Nanobody design against an I78 family peptidase inhibitor

Target, an I78 family peptidase inhibitor from Pseudomonas typographi: MDNQHVVQALQHLLGTTYDKTTKSTVTELTGRTRVVGPNDITTREFDLQRVHVRVGAQGRIEAITFG

Starting nanobody, numbered sequentially along the chain: QVQLVESGGGLVQAGDSLRLSCAASGRTDSIEYSGWFRQALGKEREFVAVIELEDDIPYYTDSVKGRFTISRDNAKNTVYLQMNSLKPEDTAVYYCARFSSYFSLRSRKFIEYWYWGQGTQVTVSS

All structures and binding effects here were computed, and none was measured experimentally.

1. The first variant carried F103Y and S104R in the binder's CDR3. The predicted outcome was a large loss of affinity. Phe103 had rested against target Val7, Gln11 and Leu14 and formed a backbone hydrogen bond with target Ile64, while Ser104 touched target Ala63. The variant could not be placed reliably on the target, leaving the cause unclear. The starting design remained the current lead.

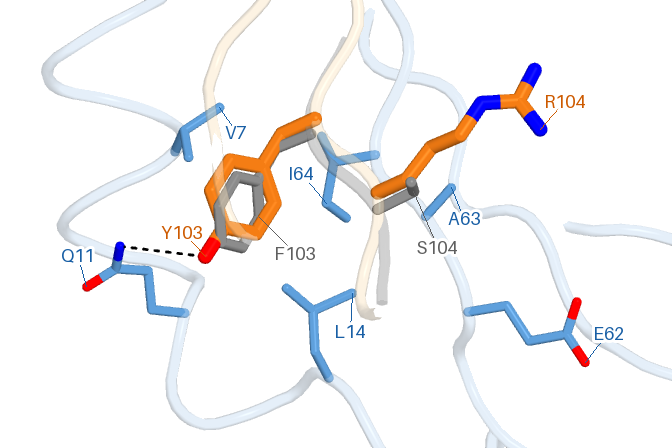
F103Y and S104R near target Val7, Leu14 and Ala63, with old side chains gray, new ones orange and target residues blue. Each close-up shows one of several predicted models, with close polar atoms joined by dashes; only those that persist from model to model count as bonds in the text.

2. In the predictions, I31N, Y59Q, S104L and L105N together appeared to compromise binding severely. Binder Ile31 had contacted target Thr65, Tyr59 the target's Arg44 to Phe46 loop, Ser104 target Ala63, and Leu105 target Leu14, Gly15 and Glu62. No dependable complex emerged. Replacing three largely nonpolar side chains with amides may have cost packing.

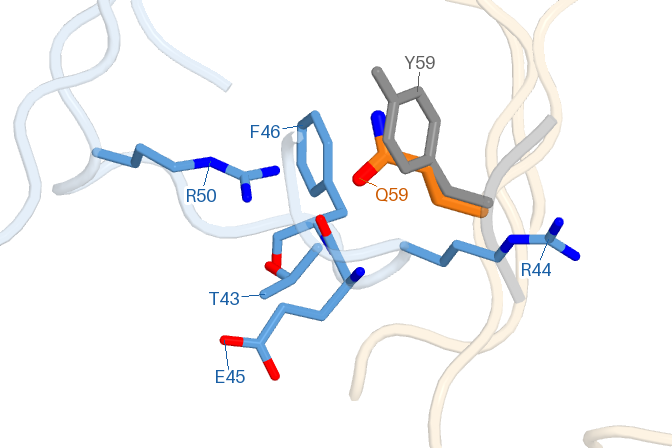
Y59Q beside target Arg44, Glu45 and Phe46.

3. With Y33N, E52M, S101Y and L105Q, the modeled complex seemed far more loosely bound, and its geometry was uncertain. The edits removed Tyr33's ring from target Phe46 and Glu52's salt bridge to target Arg54. They also put bulk beside target Phe66 and a polar group beside target Leu14. Any of these could have contributed.

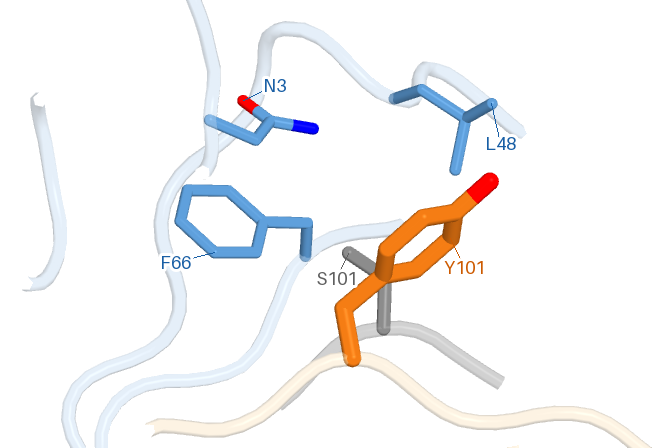
S101Y near target Asn3, Leu48 and Phe66.

4. When it came to F103Y, S104R and K109R, predicted binding got much worse. Binder Lys109 had no persistent target contact, and exchanging it for another positive residue did not rescue the pair from variant 1. Again, no trustworthy binding geometry was found.

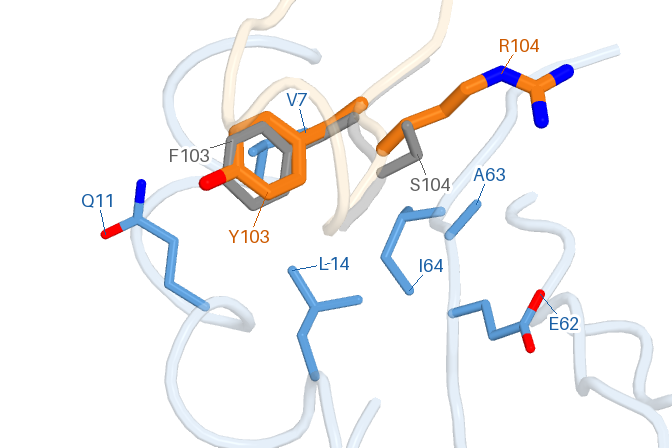
F103Y and S104R near target Gln11, Ala63 and Ile64.

5. Computationally, the binder carrying E32Q, Y59R, F103Y and S104R bound more favorably than the current lead, and replaced it. Tyr103 and Arg104 kept their predecessors' contacts. In CDR1, Gln32 grazed target Thr65 and Phe66, and Tyr33 gained a hydrogen bond to the latter's backbone. In CDR2, Arg59 lay against target Arg44 and Phe46, despite the nearby positive charge of target Arg50. Comparison with variant 1 suggested that E32Q, Y59R or both made the difference.

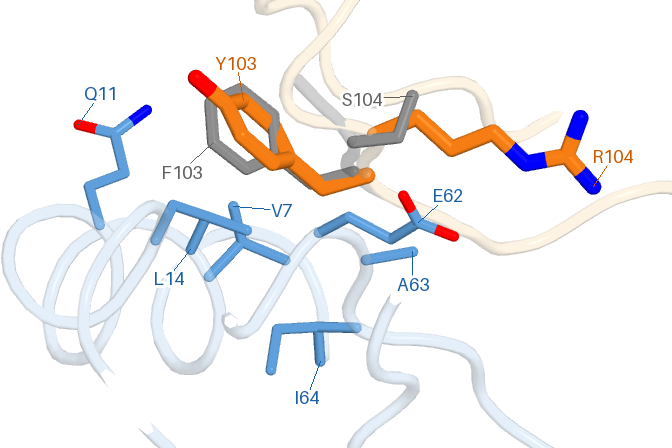
F103Y and S104R with target Val7, Leu14 and Ala63.

6. The variant with Y33E, V50P and R59S was predicted to be far looser than the current lead, with no reliable placement. All three original residues had touched target Phe46. A carboxylate would be a poor neighbor for that ring, and proline might have distorted the binder's backbone.

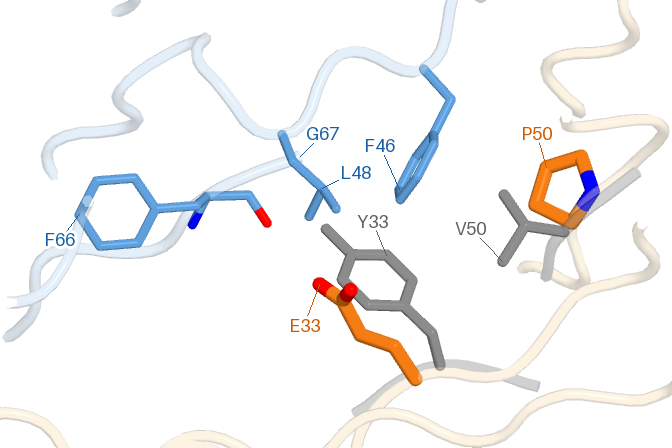
Y33E and V50P, overlaid on the earlier design's pose, near target Phe46 and Phe66.

7. For F99G, Y103L and E112F, the predicted outcome was a large loss of affinity. Binder Phe99 had contacted target Phe46, Tyr103 had covered target Val7, Gln11 and Leu14, and Glu112 had only brushed target Asn3. The new contacts could not be established, but glycine plausibly left a cavity and made CDR3 more flexible.

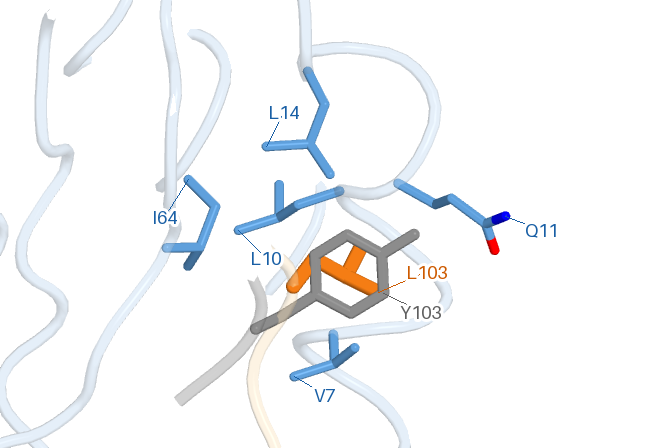
Y103L near target Val7, Gln11 and Leu14.

8. In the models, Y33F and F99L appeared to boost binding, and both entered the current lead. Phe33 gave up the hydrogen bond to target Phe66 but touched target Phe46 and Gly67, while Leu99 preserved contact with that same Phe46. Binder Phe37 now reached the ring too, and Gln32 and Arg59 hydrogen-bonded to the backbones of target Phe66 and Glu45, respectively. Slightly smaller nonpolar side chains may have let the surfaces settle closer, though neither edit was tested alone.

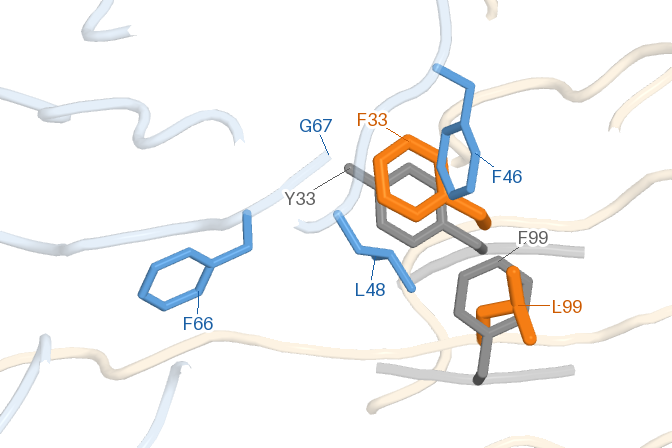
Y33F and F99L around target Phe46, Phe66 and Gly67.

9. With S101R, R104S and E112L, the predicted complex seemed much looser and had no well-defined arrangement. Binder Ser101 had hydrogen-bonded to target Asn3 and paired backbones with target Phe66, so a long arginine may have crowded this site. Effects from Arg104, beside target Ala63, or Glu112, at the edge of target Asn3, could not be separated out.

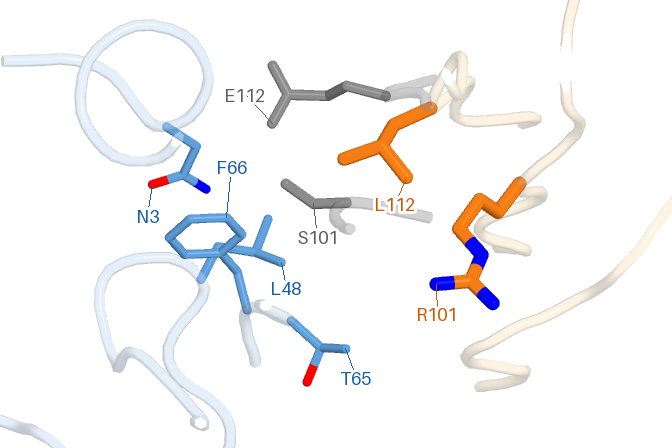
S101R and E112L, overlaid on the earlier design's pose, near target Asn3 and Phe66.

10. As for F33I, Y102N, L105F and F110L, computed binding got much worse, and no credible complex formed. Three binder rings disappeared: Phe33 from target Phe46, Tyr102 from target Thr65, and Phe110 from target Asn3, Gln4, Val7 and Phe66. A new ring replaced Leu105 beside target Leu14. Since three replacements were still hydrophobic, shape may have mattered as well as polarity.

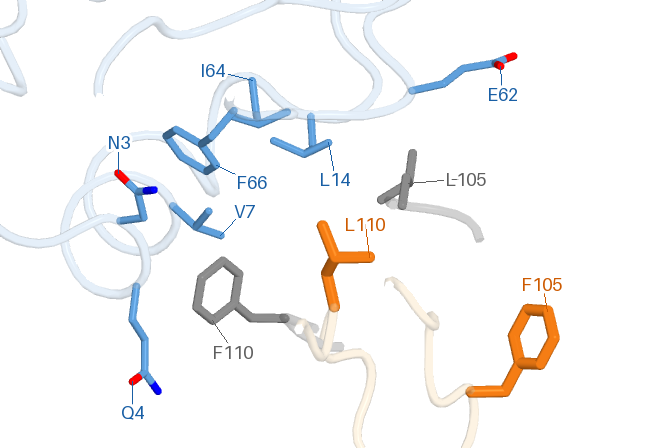
F110L and L105F, overlaid on the earlier design's pose, near target Val7, Leu14 and Phe66.

11. Computationally, the binder carrying S34A, R59Y and Y113K bound comparably to the current lead, which was retained. Binder positions 34 and 113 had no lasting target contact before or after. Tyr59 lay along target Arg44, Glu45 and Phe46, without arginine's hydrogen bonds to the backbones of target Glu45 and Gly67. Added packing and less repulsion from target Arg50 may have offset that loss.

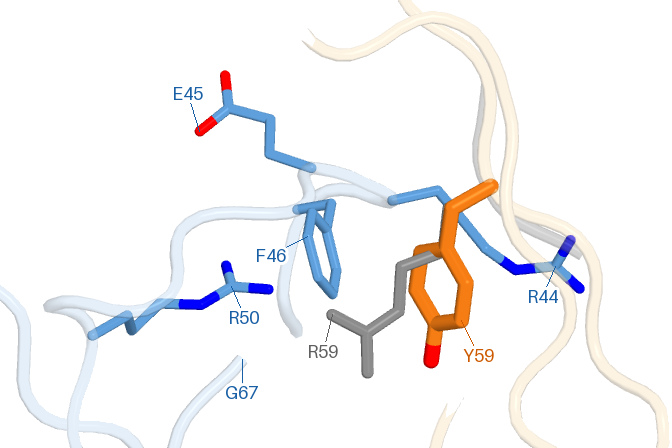
R59Y beside target Arg44, Glu45, Phe46 and Arg50.

12. The variant with K109R and Y113E was predicted to be on par with the current lead, and was not kept. Neither CDR3 position engaged the target steadily with either side chain, which probably explained why even an added negative charge mattered little.

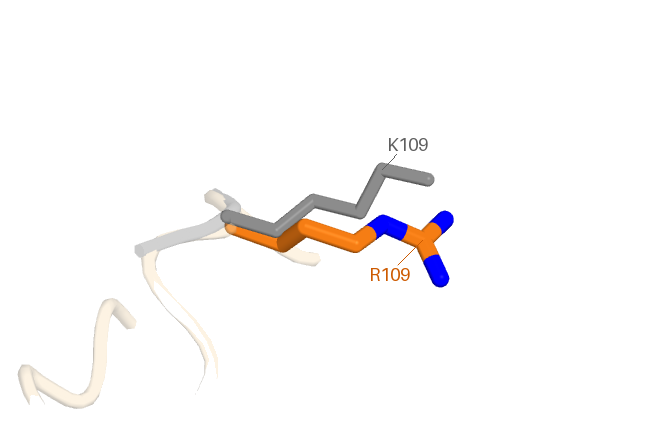
K109R, with no target residue near enough to draw.

13. For Q32E, L99R, Y102M and F110W, the predicted outcome was a large loss of affinity, with no dependable structure. Binder Leu99 had touched target Phe46, where arginine risked burying a charge. The other edits altered the hydrogen-bond donor to target Phe66, removed the ring on target Thr65 and enlarged the ring against the target's helix, so blame could not be assigned.

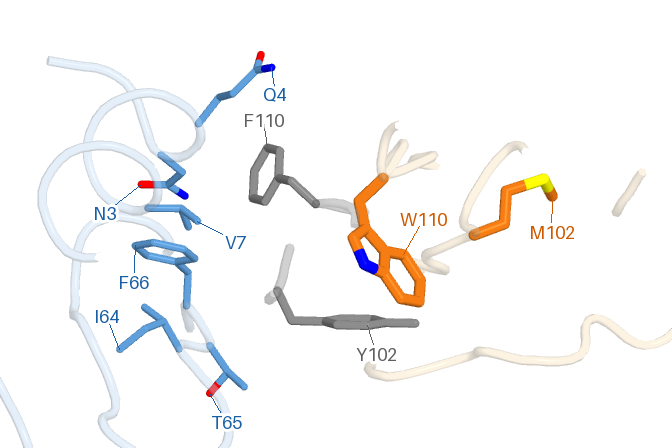
F110W and Y102M, overlaid on the earlier design's pose, near target Val7, Thr65 and Phe66.

14. In the predictions, K109R, Y113E and W114F appeared to boost binding, and all three joined the current lead. The first two still made no steady contact and had been neutral in variant 12, which pointed to W114F. Binder Phe114 rested on target Leu48, as tryptophan had. The smaller ring may have fitted better, although the contacts alone did not show why.

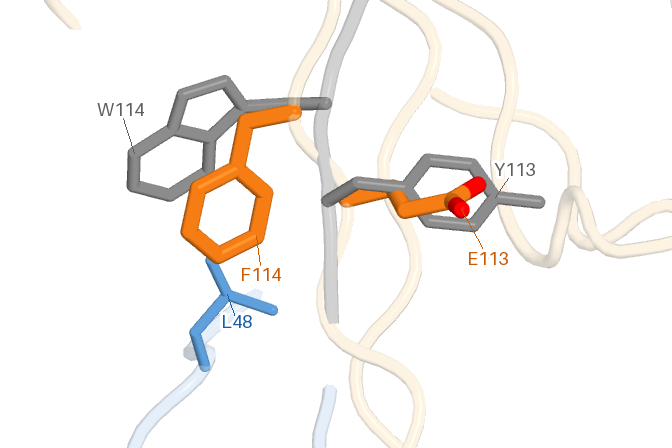
W114F and Y113E with target Leu48.

15. With R59Y, Y103F and F114W, the modeled complex seemed more loosely bound. Phe103 and Trp114 kept their predecessors' contacts, while Tyr59 touched target Glu45 and Phe46 but lacked arginine's hydrogen bonds. Binder Leu99 gained contact with target Leu48, and binder Phe37 lost target Phe46. Given variant 14, restoring tryptophan probably contributed.

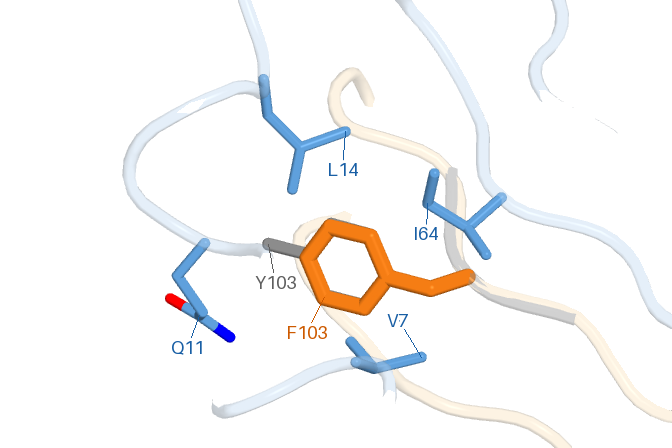
Y103F near target Val7, Leu14 and Ile64.

16. When it came to Y102I and F114W, predicted binding got worse, and the current lead stood. Ile102 still touched target Thr65, and Trp114 target Leu48. Binder Arg59 and Tyr103 gained some packing, but Ser101 lost its hydrogen bond to target Asn3, and Phe37 again parted from target Phe46. Tryptophan was once more a suspect, though Y102I could not be cleared.

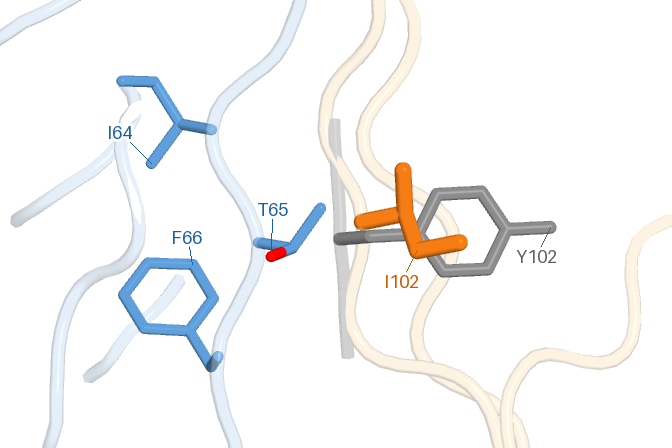
Y102I beside target Ile64, Thr65 and Phe66.

The best design was variant 14, predicted to bind far better than the starting nanobody. It carried E32Q, Y33F, Y59R, F99L, F103Y, S104R, K109R, Y113E and W114F.

Final sequence: QVQLVESGGGLVQAGDSLRLSCAASGRTDSIQFSGWFRQALGKEREFVAVIELEDDIPRYTDSVKGRFTISRDNAKNTVYLQMNSLKPEDTAVYYCARLSSYYRLRSRRFIEEFYWGQGTQVTVSS

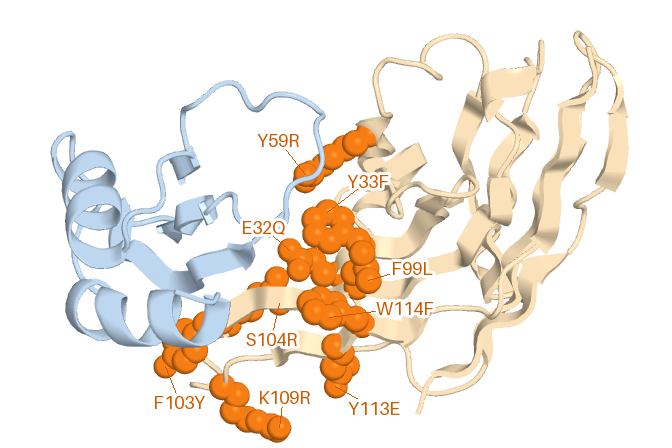
The final complex, with the target pale blue, the binder pale orange and side chains changed from the start as orange spheres.

Overall, the predictions favored a nonpolar pocket around target Phe46, built from binder Phe33, Phe37, Phe47, Val50 and Leu99, with phenylalanine rather than tryptophan at binder position 114 against target Leu48. They also favored a CDR3 that paired backbones with the target's strand, joining binder Ser101, Tyr103 and Leu105 to target Phe66, Ile64 and Glu62. That loop kept a small residue at 101, rings at 102, 103 and 110, and leucine at 105. Polar support came from binder Glu52's salt bridge to target Arg54 and from Gln32 and Arg59 bonding to the target's backbone, although tyrosine at 59 was tolerated in one combination.

The predictions disfavored variants that put charge, glycine or proline around target Phe46, added bulk at binder position 101, or removed several contacting rings at once. Those warnings came from combined edits, so they applied more firmly to the combinations than to any single residue.